The target was the RRM domain of human polyadenylate-binding protein 5.

Target sequence: GNIFIKNLDKSIDNRALFYLFSAFGNILSCKVVCDDNGSKGYAYVHFDSLAAANRAIWHMNGVRLNNRQVYVGRFKF

Starting nanobody, numbered sequentially along the chain: QLQLVESGGGLVQAGGSMRLSCAASRNIGGYSLGWHRQAPGKQRELVAKIVFGATYLADSVKGRFTISRDNTKNTVYLQMNSLKVEDTAVYYCAATDLTKDREYWGQGTQVTVSS

The two are predicted to dock like this:
């Protein structure tokens, strides 16, 4: 189960993202998209199950994390 | 089993303030905590949620309501300011497990806002 995160505060790096989202299940991979100036505010998390991805979406979509309202949804176009 | 008990509801005039409390029977660190409300004839709606210190507020209450938690007291709070008649509802505390598809609900507390 893959999820996409938008409007992520720039202070949140790969390690912080991993620890935060691992509360919902086992993470196979995660990536904060960065350039030379740091985080671009987008991230991807790949859980080993759809259930973990659904929990992450339910708990985190729309919350204010470090004073920014994040979007968390399915990563599938 | 996690038990949740709401308190602090009652009658308040429009423009007033009220704080709801939800006491949990044990440690709340493994849960997302939230407040839902159900007005007469309407469906229950999520009003506020707190997870890892991150918060959600419904658009209808942004700028007026605040959610917070005190892990040492196993308690979550809903501070309601600038209350409107349309905020009249039964308010329910809910806890949703972070790692399992399991949730717990309180019995609710009535909030009545009079004009």
């Amino acid at each position: 189960g893959n999820i996409f995160i938008k409007n992520l505060d720039k202070s949140i790096d790969n390690r912080a993202l991993f620890y935060l989202f691992s509360a919902f299940g086992n993470i196979l991979s995660c990536k904060v998209v960065c350039d030379d100036n740091g985080s671009k505010g987008y991230a991807y998390v790949h859980f080993d199950s759809l259930a973990a991805a659904n929990r992450a979406i339910w708990h985190m979509n729309g919350v204010r994390l470090n004073n920014r309202q994040v979007y968390v949804g399915r990563f599938k176009f | 089993q996690l038990q949740l008990v709401e308190s602090g509801g009652g009658l308040v005039q429009a423009g007033g303030s009220m704080r709801l409390s939800c006491a949990a029977s044990r440690n709340i660190g493994g849960y997302s905590l939230g407040w839902h409300r159900q007005a007469p004839g309407k469906q229950r709606e999520l009003v506020a949620k707190i997870v890892f210190g991150a918060t959600y507020l419904a658009d209808s209450v942004k700028g007026r309501f605040t959610i917070s938690r005190d892990n040492t007291k196993n308690t979550v709070y809903l501070q309601m300011n600038s209350l409107k008649v349309e905020d009249t509802a039964v308010y329910y505390c809910a806890a949703t497990d972070l790692t399992k598809d399991r949730e717990y609900w309180g019995q609710g507390t009535q909030v009545t806002v009079s004009s």

All structures and binding outcomes described here were predicted by computation, and none was measured.

## Mutant 1: S32→T

Binder S32, in CDR1, only grazed target W58 and H59. With the starting design as the baseline, S32→T raised predicted affinity, and the mutant became the incumbent.

T32 rested against W58 and hydrogen-bonded to H59, while binder K49 lost its packing with W58 and its bond to the H59 backbone. The added methyl probably improved the fit to the tryptophan and helped orient the hydroxyl.

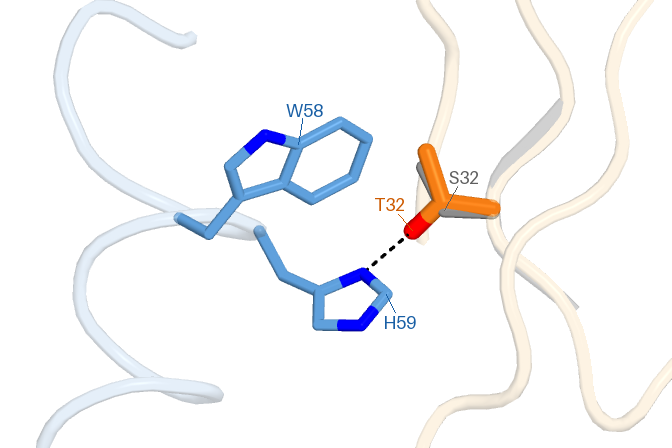
S32→T beside target W58 and H59, with the old side chain gray, the new one orange and target residues blue. The close-ups each come from a single predicted structure, whose polar contacts are dashed; only those that persist from model to model count as bonds in the text.

## Mutant 2: T99→S

In CDR3, binder T99 made glancing contact with target A23 and R55. For T99→S, modelled binding improved relative to the incumbent, and the mutation was kept.

The S99 backbone hydrogen-bonded to R55, and neighboring binder L98 settled against target A23 and F24. Removing the branch may have let the loop sit closer to these helical residues.

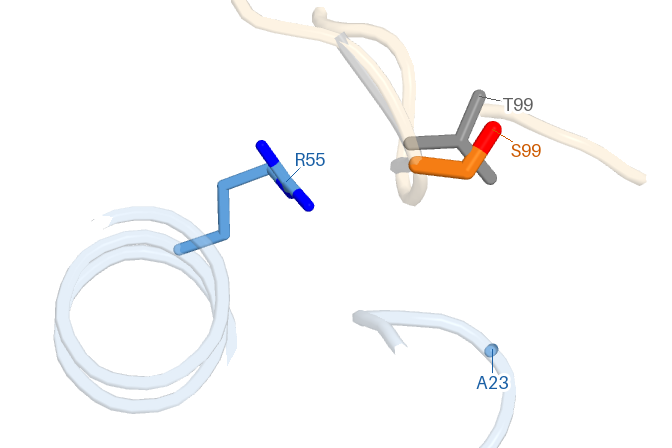
T99→S with target A23 and R55.

## Mutant 3: L98→F

Binder L98 now lay against target A23, F24 and H59. L98→F was flagged for a predicted loss of affinity and was dropped.

Phenylalanine reached the same residues, and its backbone bonded to target R55 while that of binder S99 let go. Binder K49 regained its bond to the H59 backbone. The larger, rigid ring may have shifted CDR3 unfavorably, though the contacts gave no clear cause.

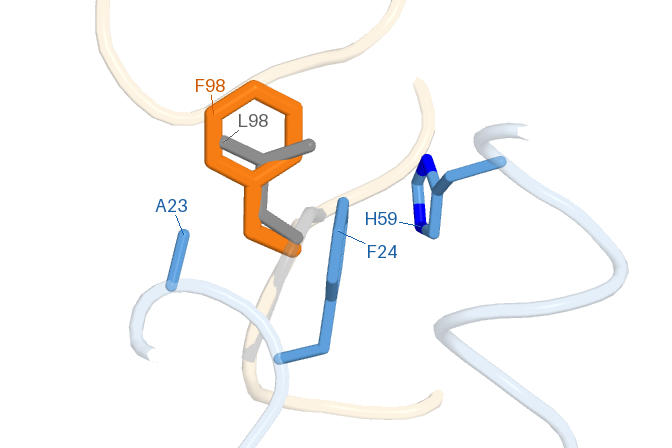
L98→F with target A23, F24 and H59.

## Mutant 4: A54→Y

The binder was changed by A54→Y in CDR2, where alanine touched target strand residues V63 and L65. No net effect on computed binding followed, and alanine stayed.

Tyrosine kept the same partners. Binder K49 gained a bond to the target H59 backbone, and binder K62 to target Q69. The site apparently had room for a ring but no need of one.

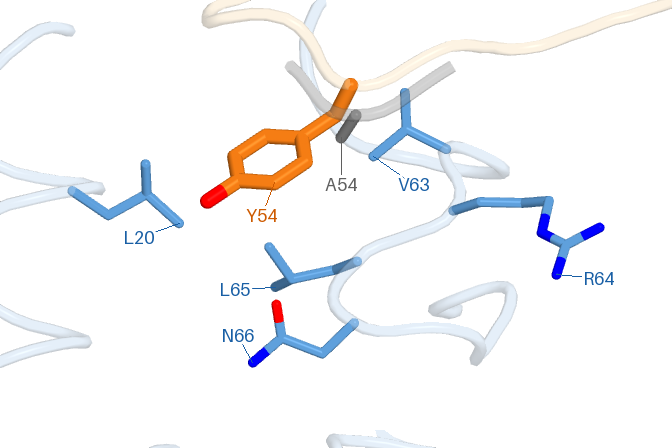
A54→Y with target L20, V63, R64, L65 and N66.

## Mutant 5: Y56→T

Binder Y56, in CDR2, covered target G62 and V63. Against the incumbent, Y56→T lowered predicted affinity and was discarded.

Threonine hydrogen-bonded to the G62 backbone but gave up the packing. Glycine leaves a flat patch of backbone exposed, which a broad ring probably covered better than a short polar side chain could.

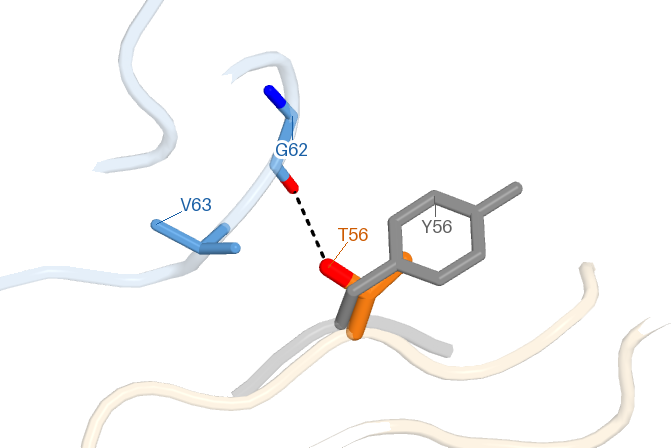
Y56→T with target G62 and V63.

## Mutant 6: D101→L

Binder D101, in CDR3, formed a salt bridge with target R55. With D101→L, modelled binding deteriorated sharply, and the incumbent stood.

The mutant could not be placed reliably on the target, so its contacts were unknown. Leucine cannot pair with the charge of arginine, making loss of the salt bridge the likely cause.

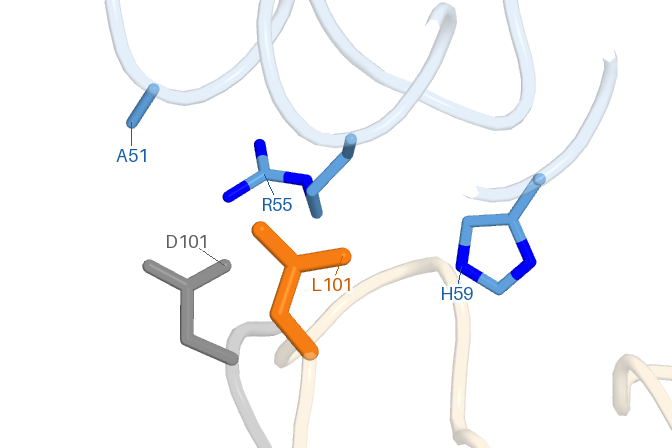
D101→L overlaid on the earlier design's pose, with target A51, R55 and H59.

## Mutant 7: F52→L

Binder F52, in CDR2, occupied a hydrophobic patch of target L20, A23, F24 and M60. F52→L registered as about neutral for predicted affinity and was not adopted.

Leucine kept all of these but M60. Nearby, binder V51 reached target H59, and binder K49 bonded to that residue's backbone. These gains may have offset the reduced coverage, and aromaticity seemed dispensable.

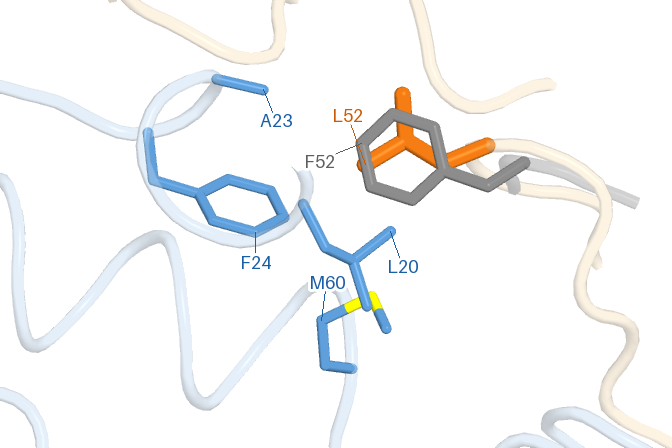
F52→L with target L20, A23, F24 and M60.

## Mutant 8: T96→S

T96→S removed a methyl from a binder CDR3 residue that leaned on target W58 and H59. Computed binding showed no net change, so threonine remained.

Serine held on to W58 and lost H59, suggesting that this particular contact with the histidine contributed little.

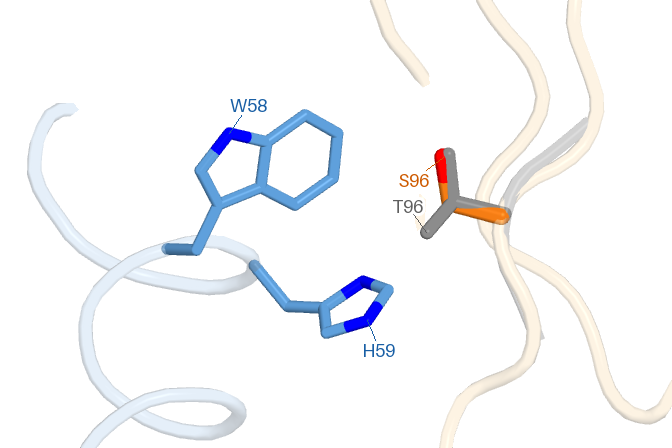
T96→S with target W58 and H59.

## Mutant 9: I28→T and D97→S

Binder I28, in CDR1, had no lasting contact with the target, while D97, in CDR3, bonded through its backbone to target H59. Together, I28→T and D97→S raised predicted affinity above the incumbent's, and both were carried forward.

T28 stayed off the interface, and S97 kept the backbone bond. The contacts did not explain the gain, and neither mutation could be credited alone.

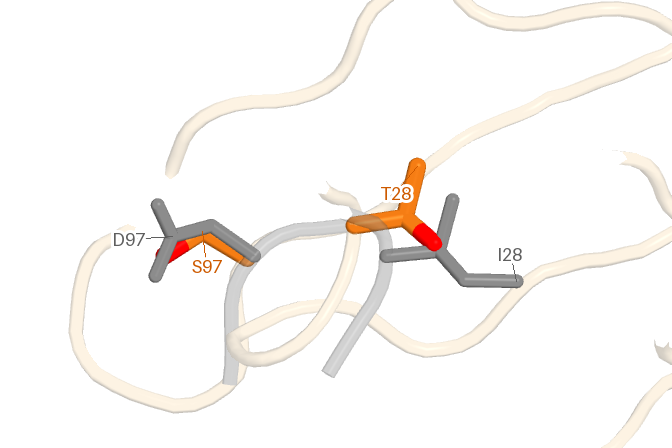
D97→S and I28→T, with no target residue close enough to be drawn.

## Mutant 10: D101→L with T28 and S97

In the new incumbent, binder D101 still paired with target R55. With D101→L on this background, modelled binding deteriorated, and aspartate was retained.

This time the complex could be modelled, and L101 made no persistent contact with the target. Losses on both backgrounds pointed to a contribution from the charge pair that a hydrophobic side chain could not replace.

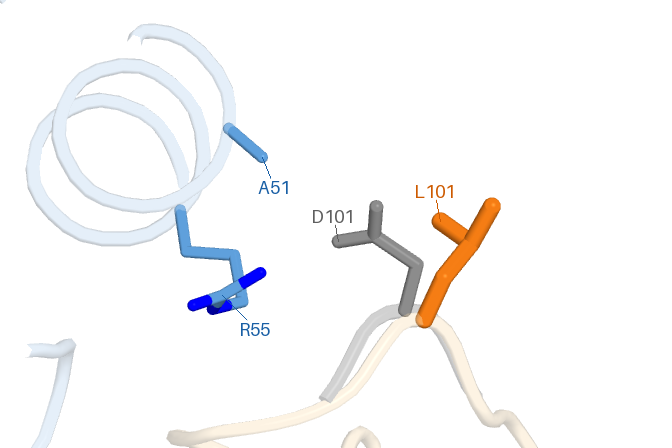
D101→L with target A51 and R55.

## Mutant 11: K100→W

Binder K100, in CDR3, only brushed target R55. K100→W was flagged for a large loss of predicted affinity and was rejected.

Tryptophan spread across target N54, R55, W58 and H59. However, binder L98 lost target A23 and moved its backbone bond from R55 to H59, and binder K49 no longer lay against W58. The indole probably made its contacts by displacing more valuable ones.

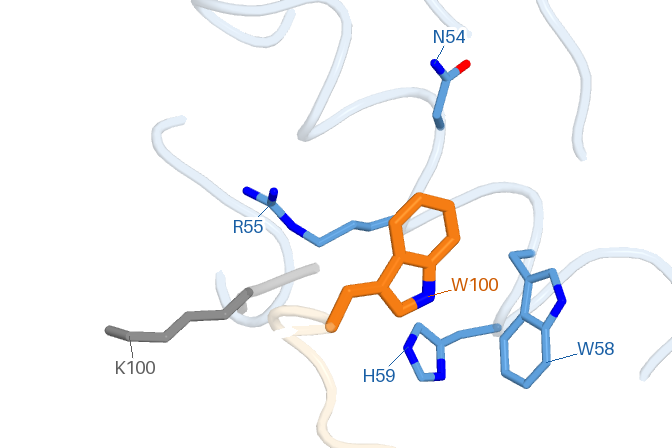
K100→W with target N54, R55, W58 and H59.

## Mutant 12: L98→R

The binder was changed by L98→R, where leucine touched target A23, F24 and H59 and bonded through its backbone to R55. Severe impairment of computed binding followed, and leucine stayed.

Arginine packed only against F24, and its backbone bonded to H59. Binder S99 lost its bond to R55, T96 its contact with H59, and K49 its packing with target W58. New contacts from binder K49, K62 and K100 did not compensate. Taken with L98→F, this suggested a site suited to a medium-sized nonpolar side chain.

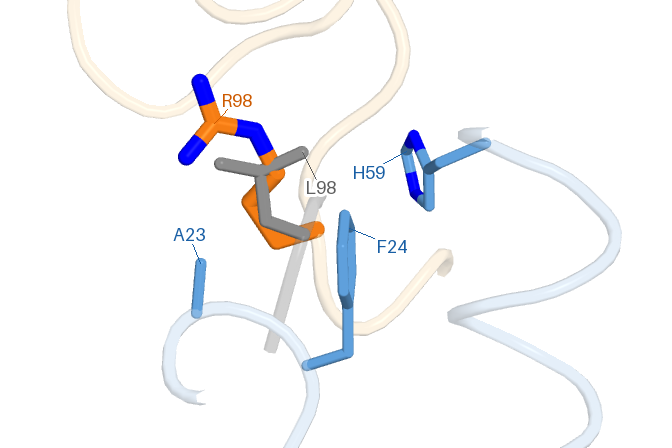
L98→R with target A23, F24 and H59.

## Mutant 13: V51→Y and T55→E

In CDR2, binder V51 touched target M60, and binder T55 bonded backbone to backbone with target R64. Compared with the incumbent, V51→Y with T55→E greatly lowered predicted affinity, and neither was kept.

Both new residues preserved those contacts, but binder F52 came away from target L20, A23 and F24. The bulky tyrosine next door may have dislodged it, although a role for the glutamate could not be excluded.

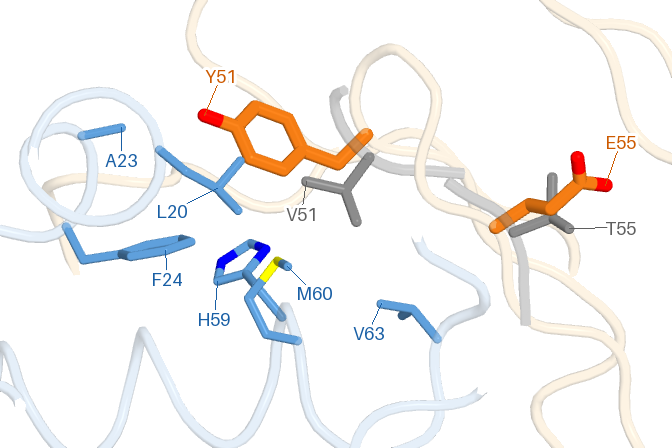
V51→Y and T55→E with target L20, A23, F24, H59, M60 and V63.

## Mutant 14: K100→R

Binder K100 sat at the fringe of target R55. For K100→R, modelled binding persisted essentially unchanged, and the incumbent kept its lysine.

Arginine likewise only skimmed R55. A flexible, charged side chain could presumably remain in solvent, sparing the loop the rearrangement seen with tryptophan.

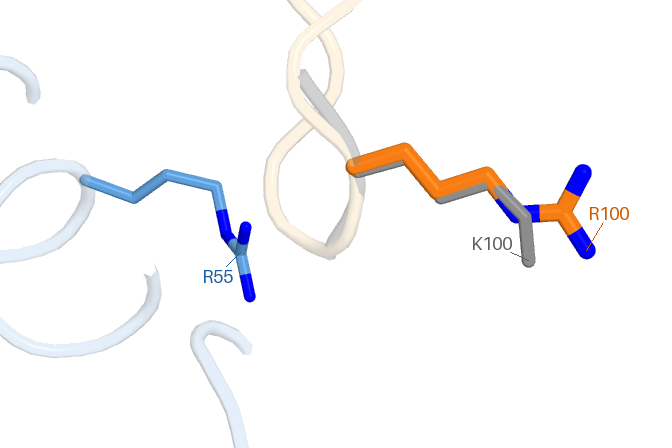
K100→R with target R55.

## Mutant 15: V51→T and S97→T

Binder V51 rested on target M60, and the backbone of binder S97 bonded to target H59. The pair V51→T and S97→T drew a flag for a steep drop in expected affinity and was set aside.

Both contacts survived, and T51 added a bond to the H59 backbone. Binder L98 also bonded to H59, and binder K100 replaced K49 in packing against target W58. Binder F52 lost target F24 and M60. The added hydrogen bonds apparently did not repay the lost hydrophobic contact, but either mutation could have been responsible.

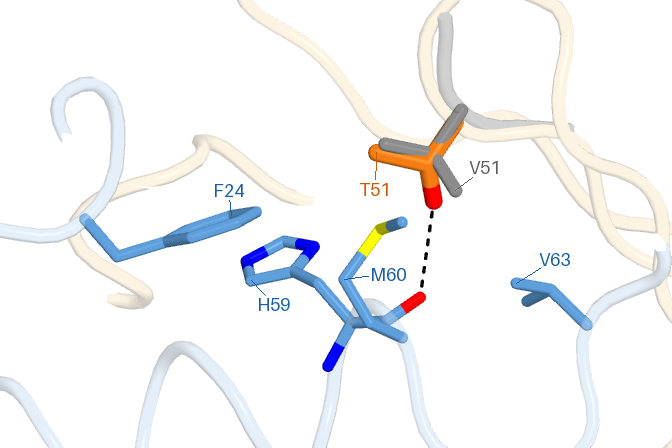
V51→T with target F24, H59, M60 and V63.

## Mutant 16: K49→W

K49→W replaced the binder CDR2 lysine that lay along target W58 and hydrogen-bonded to its backbone. The result was a large impairment of predicted binding, and lysine was retained.

No dependable arrangement of the complex emerged. Tryptophan was probably too bulky to reproduce the way a slender lysine combined packing with a bond from its tip.

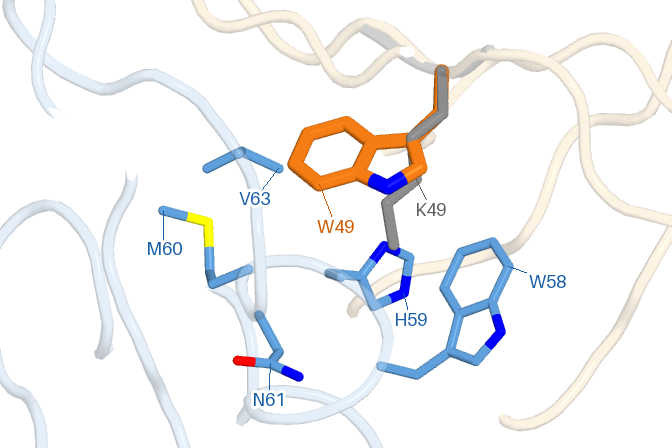
K49→W overlaid on the earlier design's pose, with target W58, H59, M60, N61 and V63.

## Mutant 17: G29→T and K100→R

Binder G29, in CDR1, made no regular contact with the target, and binder K100 scarcely reached target R55. G29→T with K100→R kept predicted affinity near baseline, and neither was adopted.

T29 remained clear of the target and R100 remained marginal. Since K100→R alone had been neutral, G29→T probably mattered little as well.

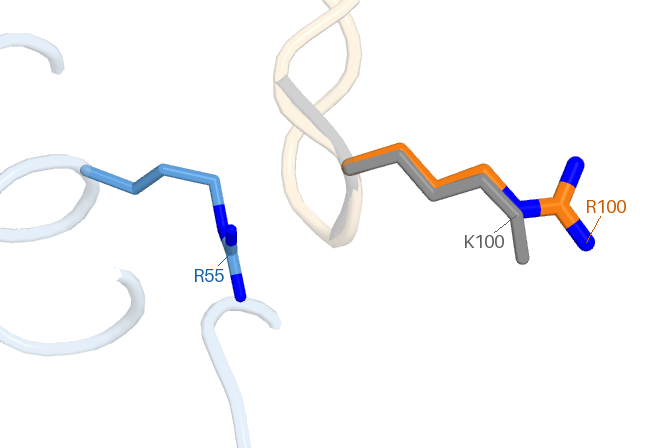
K100→R beside target R55.

## Mutant 18: Y56→P and K100→M

Binder Y56 lay over target G62 and V63, while binder K100 lightly touched target R55. With Y56→P and K100→M, modelled binding deteriorated greatly, and both were dropped.

The prediction did not settle on a trustworthy complex. Proline was the likelier cause, since it restricts the backbone and removing this ring had already proved costly, but K100→M was never tested alone.

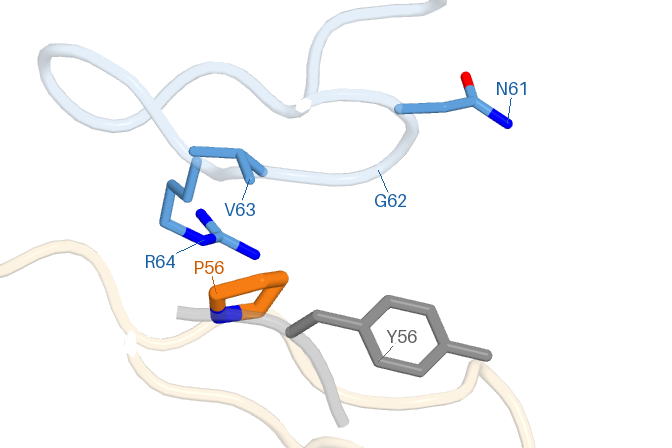
Y56→P with target N61, G62, V63 and R64.

## Mutant 19: V51→W

Binder V51 sat against target M60. V51→W was flagged for a large loss of computed affinity, leaving the incumbent in place.

The mutant's position on the target was too uncertain to assign contacts. Crowding was a plausible cause, consistent with the earlier mutant carrying Y51, although size would not explain the one carrying T51.

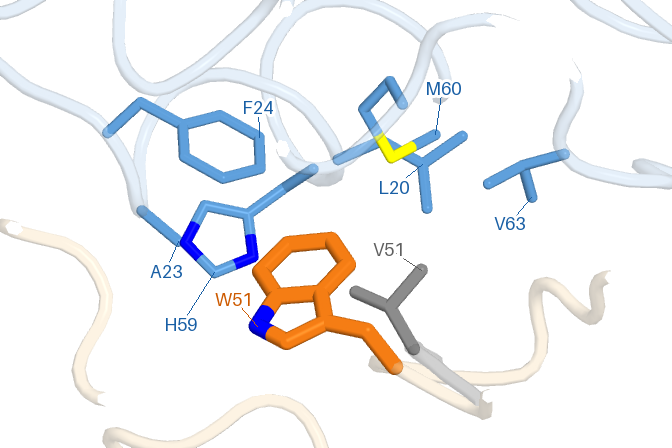
V51→W with target L20, A23, F24, H59, M60 and V63.

## The resulting design

The best design carried I28→T, S32→T, D97→S and T99→S. Its predicted binding was far better than that of the starting nanobody, and its interface was modelled with confidence.

Final sequence: QLQLVESGGGLVQAGGSMRLSCAASRNTGGYTLGWHRQAPGKQRELVAKIVFGATYLADSVKGRFTISRDNTKNTVYLQMNSLKVEDTAVYYCAATSLSKDREYWGQGTQVTVSS

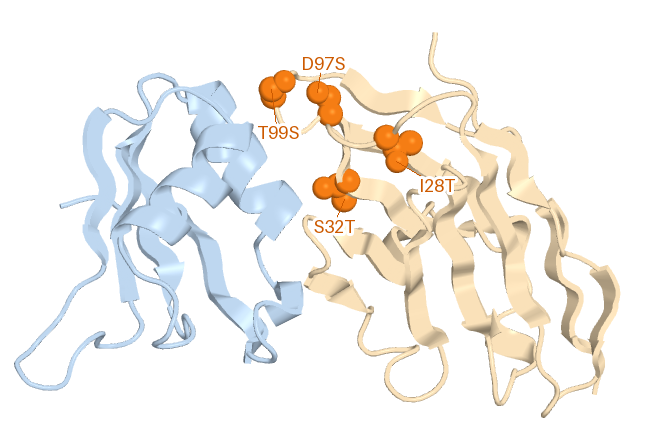
The whole final complex, with the target pale blue, the binder pale orange and side chains that differ from the start as orange spheres.

## What this target wants from a binder

Around target W58 and H59, the predictions favored threonine at binder position 32 and lysine at 49, each combining packing with a hydrogen bond. Threonine or serine served at 96. Target R55 was best met by aspartate at 101 and a small serine at 99, bonding through its backbone.

The target's hydrophobic patch of L20, A23, F24 and M60 favored nonpolar side chains of matching size: valine at binder 51, phenylalanine or leucine at 52, and leucine at 98. Along the target strand, tyrosine was preferred at binder 56, over G62 and V63, while 54 accepted alanine or tyrosine. Binder 55 and 97 supplied backbone bonds to target R64 and H59, respectively, and their side-chain preferences were never isolated.

The predictions argued against tryptophan at binder 49, 51 or 100, a ring or positive charge at 98, and removal of the acid at 101 or the ring at 56. Mutants that pulled F52 or L98 away from target A23 or F24 fared far worse in the models, even when they gained contacts elsewhere.